Client: My target is YdfG, an NADP-dependent 3-hydroxy acid dehydrogenase from unclassified Muribaculaceae, possibly just one domain of it: MNILIIGATSGIGHCLWKYYVAKDHNVIVTGRRKELLENMAKNFPEHTHAILCDISHTKLLDNALASIIHKYGQIDLAIVCAGIGELNPNLDVETELSTLSVNVMGWANAVASIYRVFERQKSGHLVTVTSVQPSAIAY

My starting binder is a nanobody, numbered sequentially rather than by an antibody scheme: QVQLVESGGGLVQSGDSLRLSCTASGRTDSIDKMGWYRQAPGKRRELVADISRGGSTDYADSVKGRFTISRDNTKDTVYLQMNSLKPEDTAVYYCNAGTDELLFNYWGKGTQVTVSS

Folding the sequences together gives this model.
Amino acid sequence: MNILIIGATSGIGHCLWKYYVAKDHNVIVTGRRKELLENMAKNFPEHTHAILCDISHTKLLDNALASIIHKYGQIDLAIVCAGIGELNPNLDVETELSTLSVNVMGWANAVASIYRVFERQKSGHLVTVTSVQPSAIAY
Amino acid sequence: QVQLVESGGGLVQSGDSLRLSCTASGRTDSIDKMGWYRQAPGKRRELVADISRGGSTDYADSVKGRFTISRDNTKDTVYLQMNSLKPEDTAVYYCNAGTDELLFNYWGKGTQVTVSS
């Protein structure tokens, strides 16, 4: 399968990447952290296809998806992993709302872009995974 | 799009040297890193050496001191000088090129290197 994982450099997305490359699937990994993506591709070079992309930019994401389709053919499975929250030591509501807004907007943008790809393909499976870091709930 | 063409593989004896070359063509202006990976039968593909446009190099521990990577940016060509070859260096050697901005990777078709004892 050709599997796209958004948010693959940490958390559940990173675990899913390891799982699918171990089963010899082609895994396209995206994120904003260049060095982490490069290391993932160096460790499993046959099955890891890194793409540096900020999913909050609609045109960049659409261009990245078009390039993936051109190079690898179709996307069979897309997994959108978005981390919600960051450490908020002062429980600042505006900081917490800003973090959620950026992550939700990027998540929504990714889902919409992937849906358009699958609609053109007339195939594909979209899975979304949402997590909240413990520090975002701290009292 | 980037195309990669390797050359220089072959059958040699232990202690011999080989020089591999790989030329990139197409939209090469976005390429930052070029390098070599190898894959022996029954093993996963592993990094041998890479080199950035600026000349920064990285080597696998198993080849340090024996292999030297170099690059001609005017010809978009990377070279691997392999000295003191050992039977454990037997593998298919793949050229790799990575772009800087989107981190796309391109692969050559590979060239066989066989080192007999």
């Amino acid at each position: 399968m050709n599997i796209l994982i958004i948010g693959a450099t940490s958390g559940i997305g990173h675990c899913l990447w390891k799982y699918y490359v171990a089963k010899d699937h082609n895994v396209i990994v995206t994120g904003r952290r260049k060095e982490l993506l490069e290391n993932m591709a160096k460790n499993f070079p046959e099955h890891t296809h890194a793409i540096l992309c900020d999913i909050s930019h609609t045109k960049l994401l659409d261009n990245a998806l078009a390039s993936i389709i051109h190079k690898y053919g179709q996307i069979d499975l897309a997994i959108v992993c978005a981390g919600i929250g960051e450490l908020n030591p002062n429980l600042d509501v505006e900081t917490e709302l800003s973090t959620l807004s950026v992550n939700v907007m990027g998540w929504a943008n990714a889902v919409a872009s992937i849906y358009r790809v699958f609609e053109r393909q007339k195939s594909g499976h979209l899975v979304t995974v949402t997590s909240v870091q413990p520090s975002a709930i701290a009292y | 799009q980037v195309q990669l063409v390797e050359s220089g593989g072959g059958l040699v004896q232990s202690g011999d040297s080989l020089r591999l070359s790989c030329t990139a063509s197409g939209r090469t202006d976005s390429i930052d890193k070029m390098g070599w990976y190898r894959q022996a039968p029954g093993k996963r593909r592993e990094l041998v050496a890479d080199i950035s446009r600026g000349g920064s190099t990285d080597y696998a521990d198993s080849v340090k001191g024996r292999f030297t990577i170099s690059r001609d940016n005017t010809k978009d060509t990377v070279y691997l000088q392999m000295n003191s070859l050992k039977p454990e260096d037997t593998a298919v050697y793949y050229c790799n090129a990575g772009t800087d901005e989107l981190l796309f990777n391109y692969w050559g078709k590979g060239t066989q290197v066989t080192v007999s004892s």

What is the site like?

Consultant: It centres on a target strand, Thr48 to Leu52, between a helix bearing Lys34, Glu38 and Lys42 and another bearing Ser67 and Lys71. The binder's CDR3 lies along that strand, its CDR2 aspartates pair with target Lys42, and its framework covers target Pro45. The structures are models, so every binding effect here is a prediction. Each step is compared with the baseline, the best design so far.

Client: How would affinity compare with N105D as the only replacement?

Consultant: Predicted affinity is lower. Binder Asn105, in CDR3, makes a backbone hydrogen bond to target Lys71, and aspartate keeps it without gaining a salt bridge. Binder Leu102 even picks up target Ile51, so the contacts don't explain the decline.

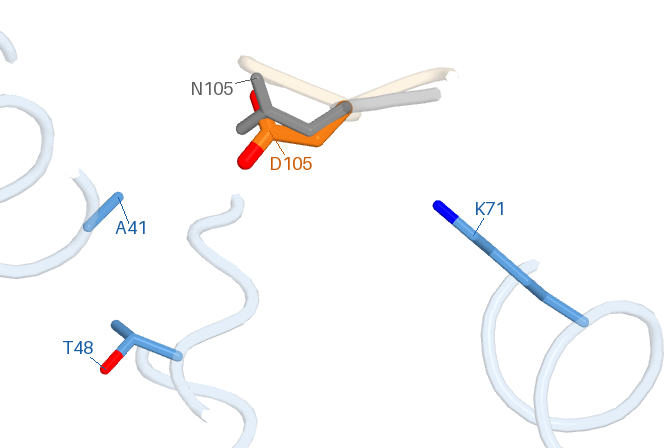
N105D near target Ala41, Thr48 and Lys71, with the old side chain gray, the new one orange and target residues blue. Here and below, any dashes link polar atoms that lie close in one sampled model; the text follows the consensus of the predictions, so the two can differ.

Client: What is the effect of L103V, also in CDR3?

Consultant: Neutral, in the model. Leucine rests against target Lys34, Leu37, Glu38, Ala50 and Leu52. The shorter valine keeps only Glu38, but adds a backbone hydrogen bond to Ala50, which may compensate. The backbone bond to target Leu52 also shifts from binder Leu102 to Glu101.

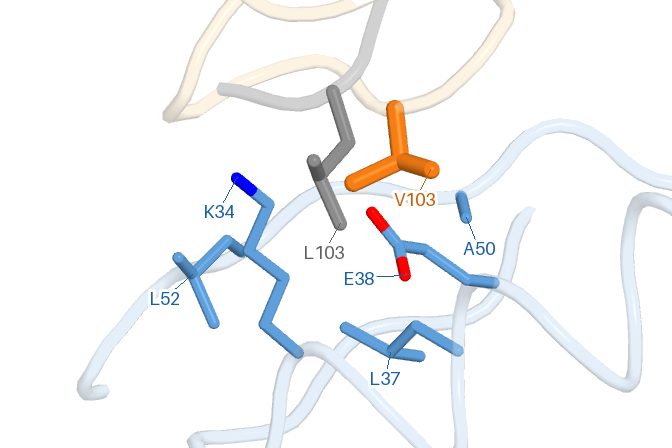
L103V with target Lys34, Leu37, Glu38, Ala50 and Leu52.

Client: Does L102P push affinity up or down?

Consultant: Far down, by prediction. Binder Leu102 bonds backbone to backbone with target Leu52, whereas the proline variant cannot be placed reliably. Proline lacks an amide hydrogen and restricts the chain's shape, which probably disrupts pairing with the strand.

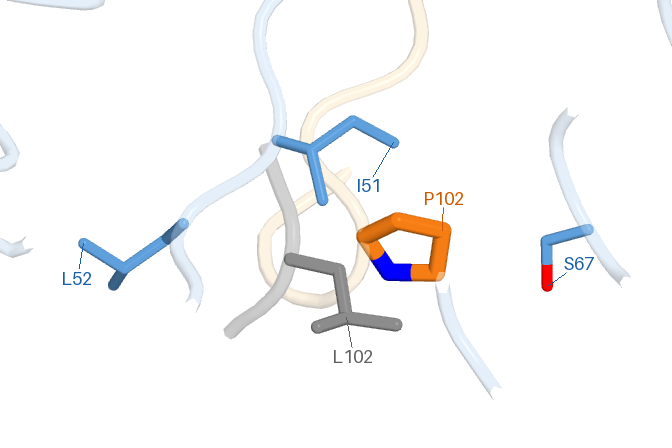
L102P with target Ile51, Leu52 and Ser67.

Client: How would a version with D50K compare?

Consultant: Expected affinity is much lower. Binder Asp50, in CDR2, forms a salt bridge with target Lys42, and with lysine there no dependable complex emerges. The likely reason is that attraction becomes repulsion.

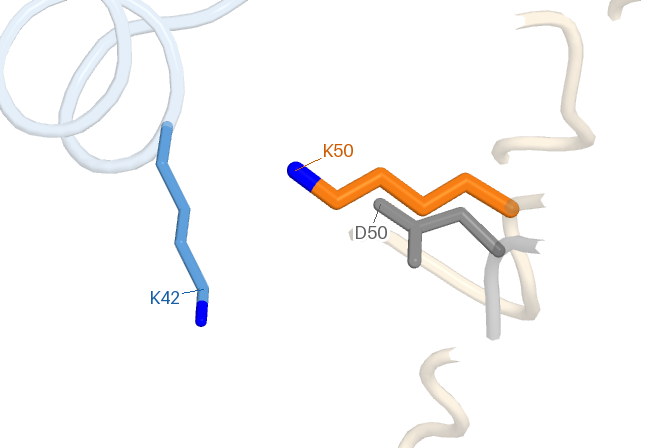
D50K with target Lys42.

Client: How would you characterise Y106F?

Consultant: Predicted binding is essentially unaltered. Binder Tyr106, at the end of CDR3, only grazes target Lys71, and phenylalanine makes no consistent contact. The hydroxyl seems dispensable.

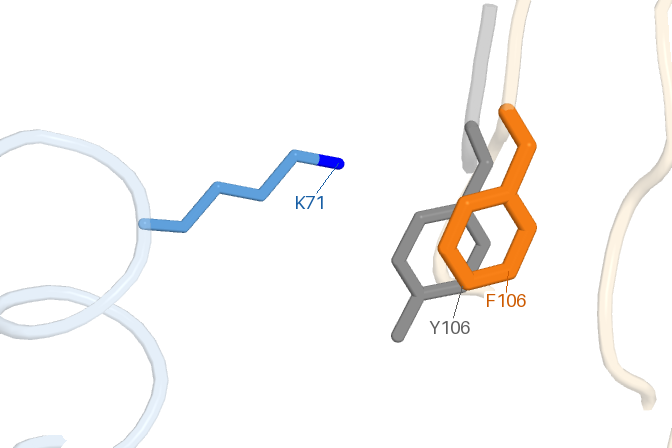
Y106F with target Lys71.

Client: Which way does L102W move affinity?

Consultant: Neither way, it seems from the model. Tryptophan spreads over target Ile28, His49, Ala50, Ile51, Ser67, Ile68, Lys71 and Tyr72, and hydrogen-bonds to Ser67. The backbone bond to target Leu52 passes to binder Glu101. However, binder Asp100 loses its salt bridge to target Lys34, and binder Leu103 leaves target Glu38 and Leu52. Those losses may cancel the gains.

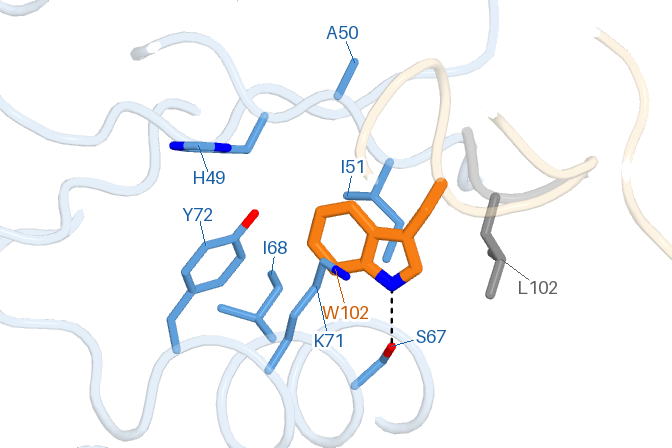
L102W with target His49, Ile51, Ser67, Ile68 and Tyr72, the old binder laid onto the new pose.

Client: Suppose the only difference is N105E?

Consultant: Computed affinity is comparable. Glutamate keeps asparagine's backbone bond to target Lys71 and, being longer, adds a salt bridge to it, a hydrogen bond to His49 and packing on Ile68. Meanwhile binder Leu103 loses target Glu38, and binder Phe104 loses target Ile51. The cost of stripping water from a charge may also offset the new bonds.

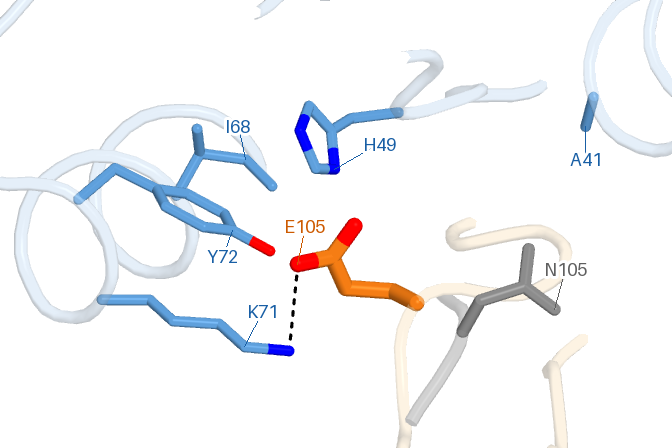
N105E with target His49, Ile68, Lys71 and Tyr72.

Client: What does L103D do to binding?

Consultant: The prediction is strongly unfavourable, with no trustworthy bound arrangement. Aspartate presumably puts a negative charge where leucine meets the target's nonpolar Leu37, Ala50 and Leu52, and close to its acidic Glu38.

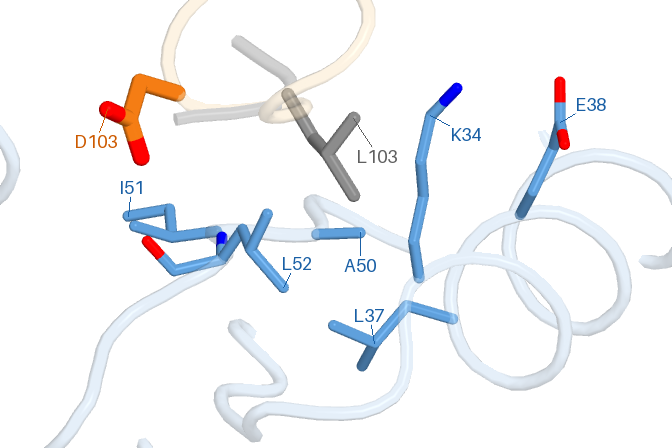
L103D with target Leu37, Glu38, Ala50 and Leu52.

Client: Up or down for N105G?

Consultant: Neither, as modelled. Glycine keeps the backbone bond to target Lys71, suggesting that asparagine's side chain contributes little. Nearby, binder Leu103 trades packing on target Glu38 and Leu52 for a backbone bond to Ala50. The starting design is still the baseline.

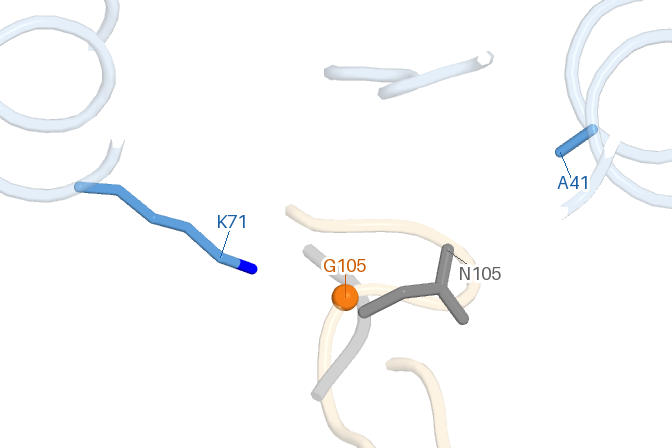
N105G with target Ala41 and Lys71.

Client: How would affinity compare with F104N, in CDR3?

Consultant: Predicted affinity is higher, and this becomes the baseline. Phenylalanine lies against target Ile51 and Ser67, while asparagine sits by Ala41 on the opposite helix. Binder Leu102 takes over target Ile51, binder Glu101 takes the backbone bond to target Leu52, and binder Leu103 bonds to the backbone of target Ala50 while leaving Glu38. Removing the ring may let the loop settle along the strand, although similar shifts appear in neutral steps and cannot be the whole explanation.

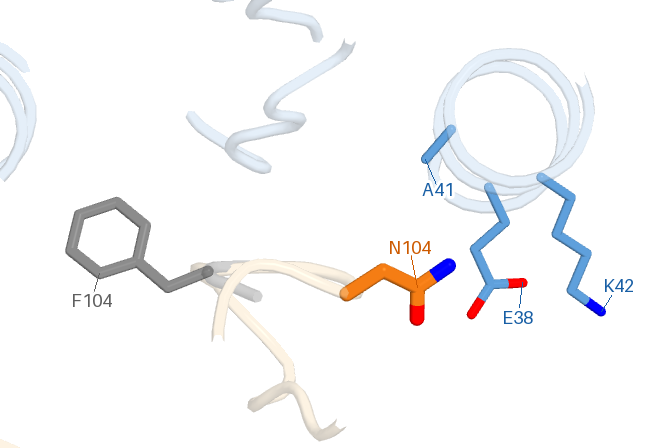
F104N with target Glu38, Ala41 and Lys42, the old binder laid onto the new pose.

Client: What is the effect of adding E101M, in the same loop?

Consultant: Favourable, by prediction, so it is carried forward with F104N. Methionine retains glutamate's backbone bond to target Leu52 and also reaches Leu60 and Ala64. A flexible, nonpolar chain plausibly suits that patch better than a charge does. The gain comes despite binder Asp100 losing its salt bridge to target Lys34.

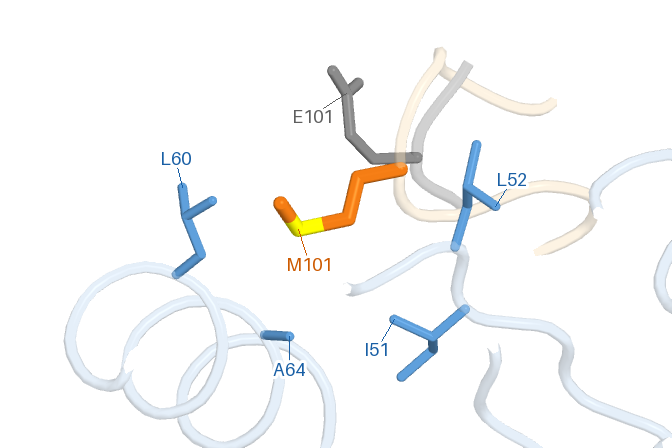
E101M with target Ile51, Leu52, Leu60 and Ala64.

Client: And does N105Y push affinity up or down?

Consultant: Up, in the model, and it joins the baseline. Tyrosine preserves asparagine's contacts with target Lys71, lies against Ser67 and Ile68, and hydrogen-bonds to the Ser67 backbone. Its ring probably covers the helix without bringing a charge. Elsewhere, binder Arg44 gains a bond to the backbone of target Ala22, while binder Leu102 and Leu103 lose target Ile51 and Lys34 respectively.

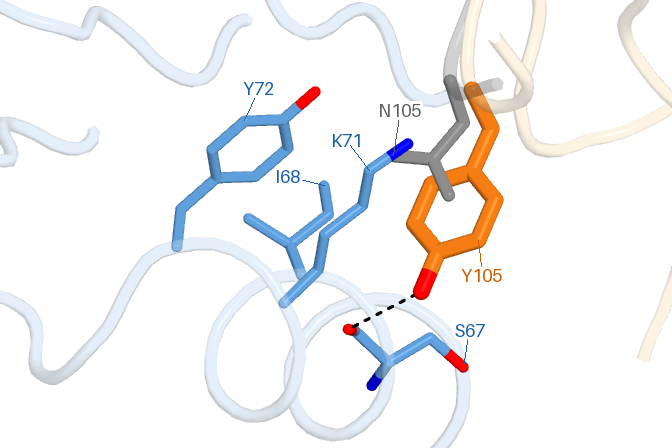
N105Y with target Ser67, Ile68, Lys71 and Tyr72.

Client: How would M101Y compare with that baseline?

Consultant: Expected affinity is roughly unchanged, so methionine stays. Tyrosine keeps the backbone bond to target Leu52 and the packing on Leu60 and Ala64, dropping only Cys53. Either side chain seems able to cover this patch.

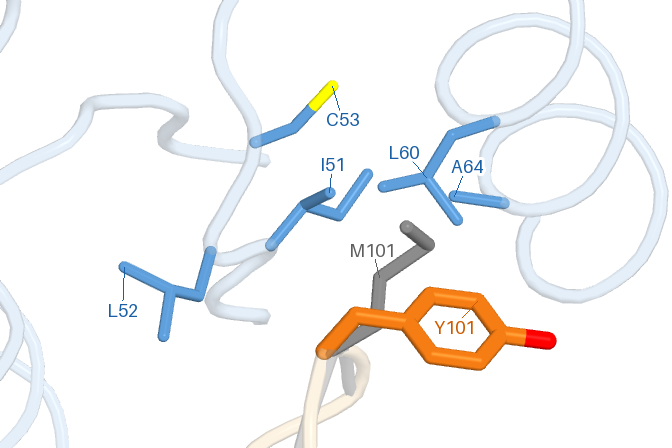
M101Y with target Leu52, Cys53, Leu60 and Ala64.

Client: How would you characterise K33N, in CDR1?

Consultant: Predicted binding suffers badly, and the variant has no reliable docked position. Binder Lys33 sits near the like charge of target Lys42, but in this baseline it also forms a salt bridge with target Glu38. Asparagine cannot supply that bridge, which apparently matters more than relieving the repulsion.

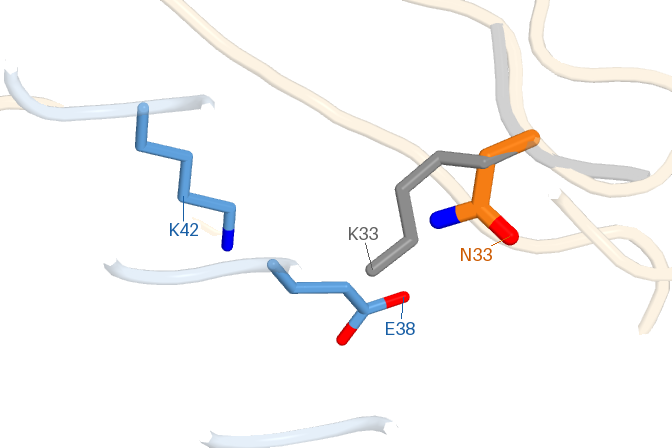
K33N with target Glu38 and Lys42, the variant laid onto the earlier design's pose.

Client: Which direction for Y106R?

Consultant: Sharply down, as computed. Arginine, like tyrosine, only brushes target Lys71. Yet binder Tyr105 loses target Ile68 and its bond to Ser67, and binder Arg44 loses target Ala22. New contacts from binder Leu102 to target Ile51 and binder Asn104 to target Ala41 don't make up for it. Since phenylalanine is tolerated in the starting design, a ring may support the loop, or a positive charge may be unwelcome near Lys71.

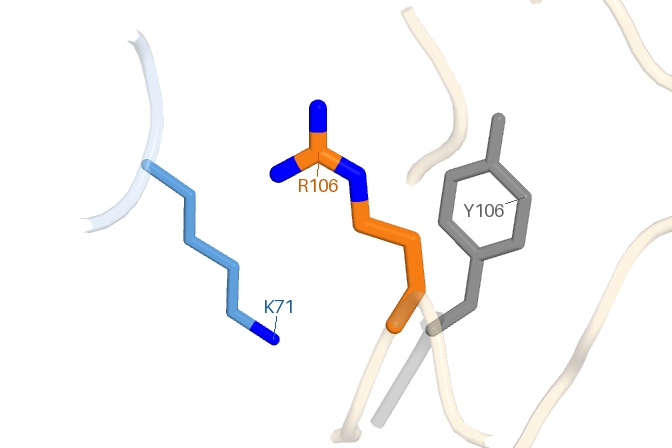
Y106R with target Lys71.

Client: What if the only difference is L103A?

Consultant: Predicted affinity is lower. Alanine keeps the backbone bond to target Ala50 and still touches Leu52, but gives up leucine's packing on Leu37 and Ala50. Binder Leu47 also loses target Lys42. Valine's neutral result in the starting design suggests some shortening is acceptable, but a methyl group is probably too little.

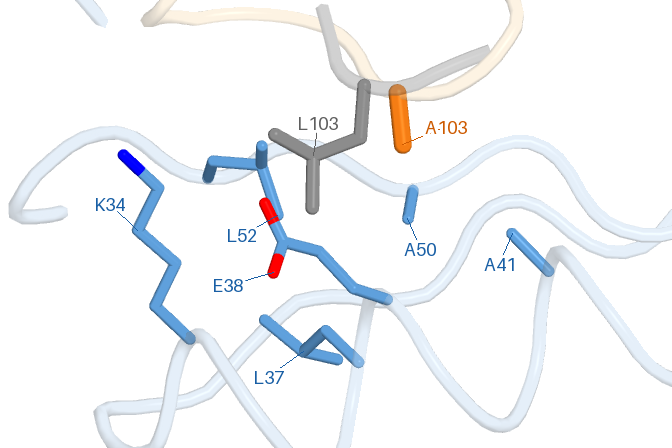
L103A with target Leu37, Ala41, Ala50 and Leu52.

Client: Which design comes out best overall?

Consultant: The one carrying E101M+F104N+N105Y, predicted to bind far better than the start, with a confidently modelled interface: QVQLVESGGGLVQSGDSLRLSCTASGRTDSIDKMGWYRQAPGKRRELVADISRGGSTDYADSVKGRFTISRDNTKDTVYLQMNSLKPEDTAVYYCNAGTDMLLNYYWGKGTQVTVSS

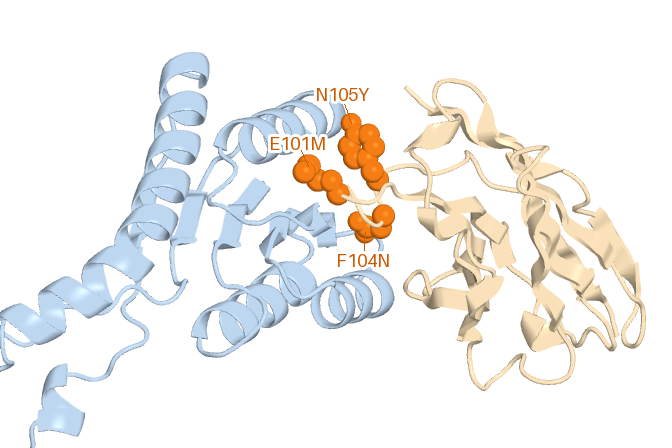
The whole final complex, with the target pale blue, the binder pale orange and side chains that differ from the start as orange spheres.

Client: So what does this target want from a binder?

Consultant: The predictions favour a CDR3 that pairs with the target strand, with backbone bonds from binder 101 to target Leu52 and from binder 103 to target Ala50. They favour methionine or tyrosine at 101 over target Leu60 and Ala64, leucine at 102 against target Ala64 and Ile68, and a medium-sized nonpolar residue at 103 facing target Leu37 and Leu52. At 104 they prefer asparagine, which in the final model bonds to the backbone of target Thr48 and Ala50. Tyrosine at 105 suits the target's Ser67, Ile68 and Lys71, and 106 is best left aromatic.

Around the loop, they favour matched charges, with binder Lys33 facing target Glu38 and binder Asp50 facing target Lys42. Binder Asp58 shares that lysine, and binder Tyr37, Arg45 and Trp107 cover target Pro45, though no step tests those residues. The predictions argue against proline at 102, aspartate or alanine at 103, aspartate at 105, arginine at 106, and removing the charge at 33 or reversing it at 50.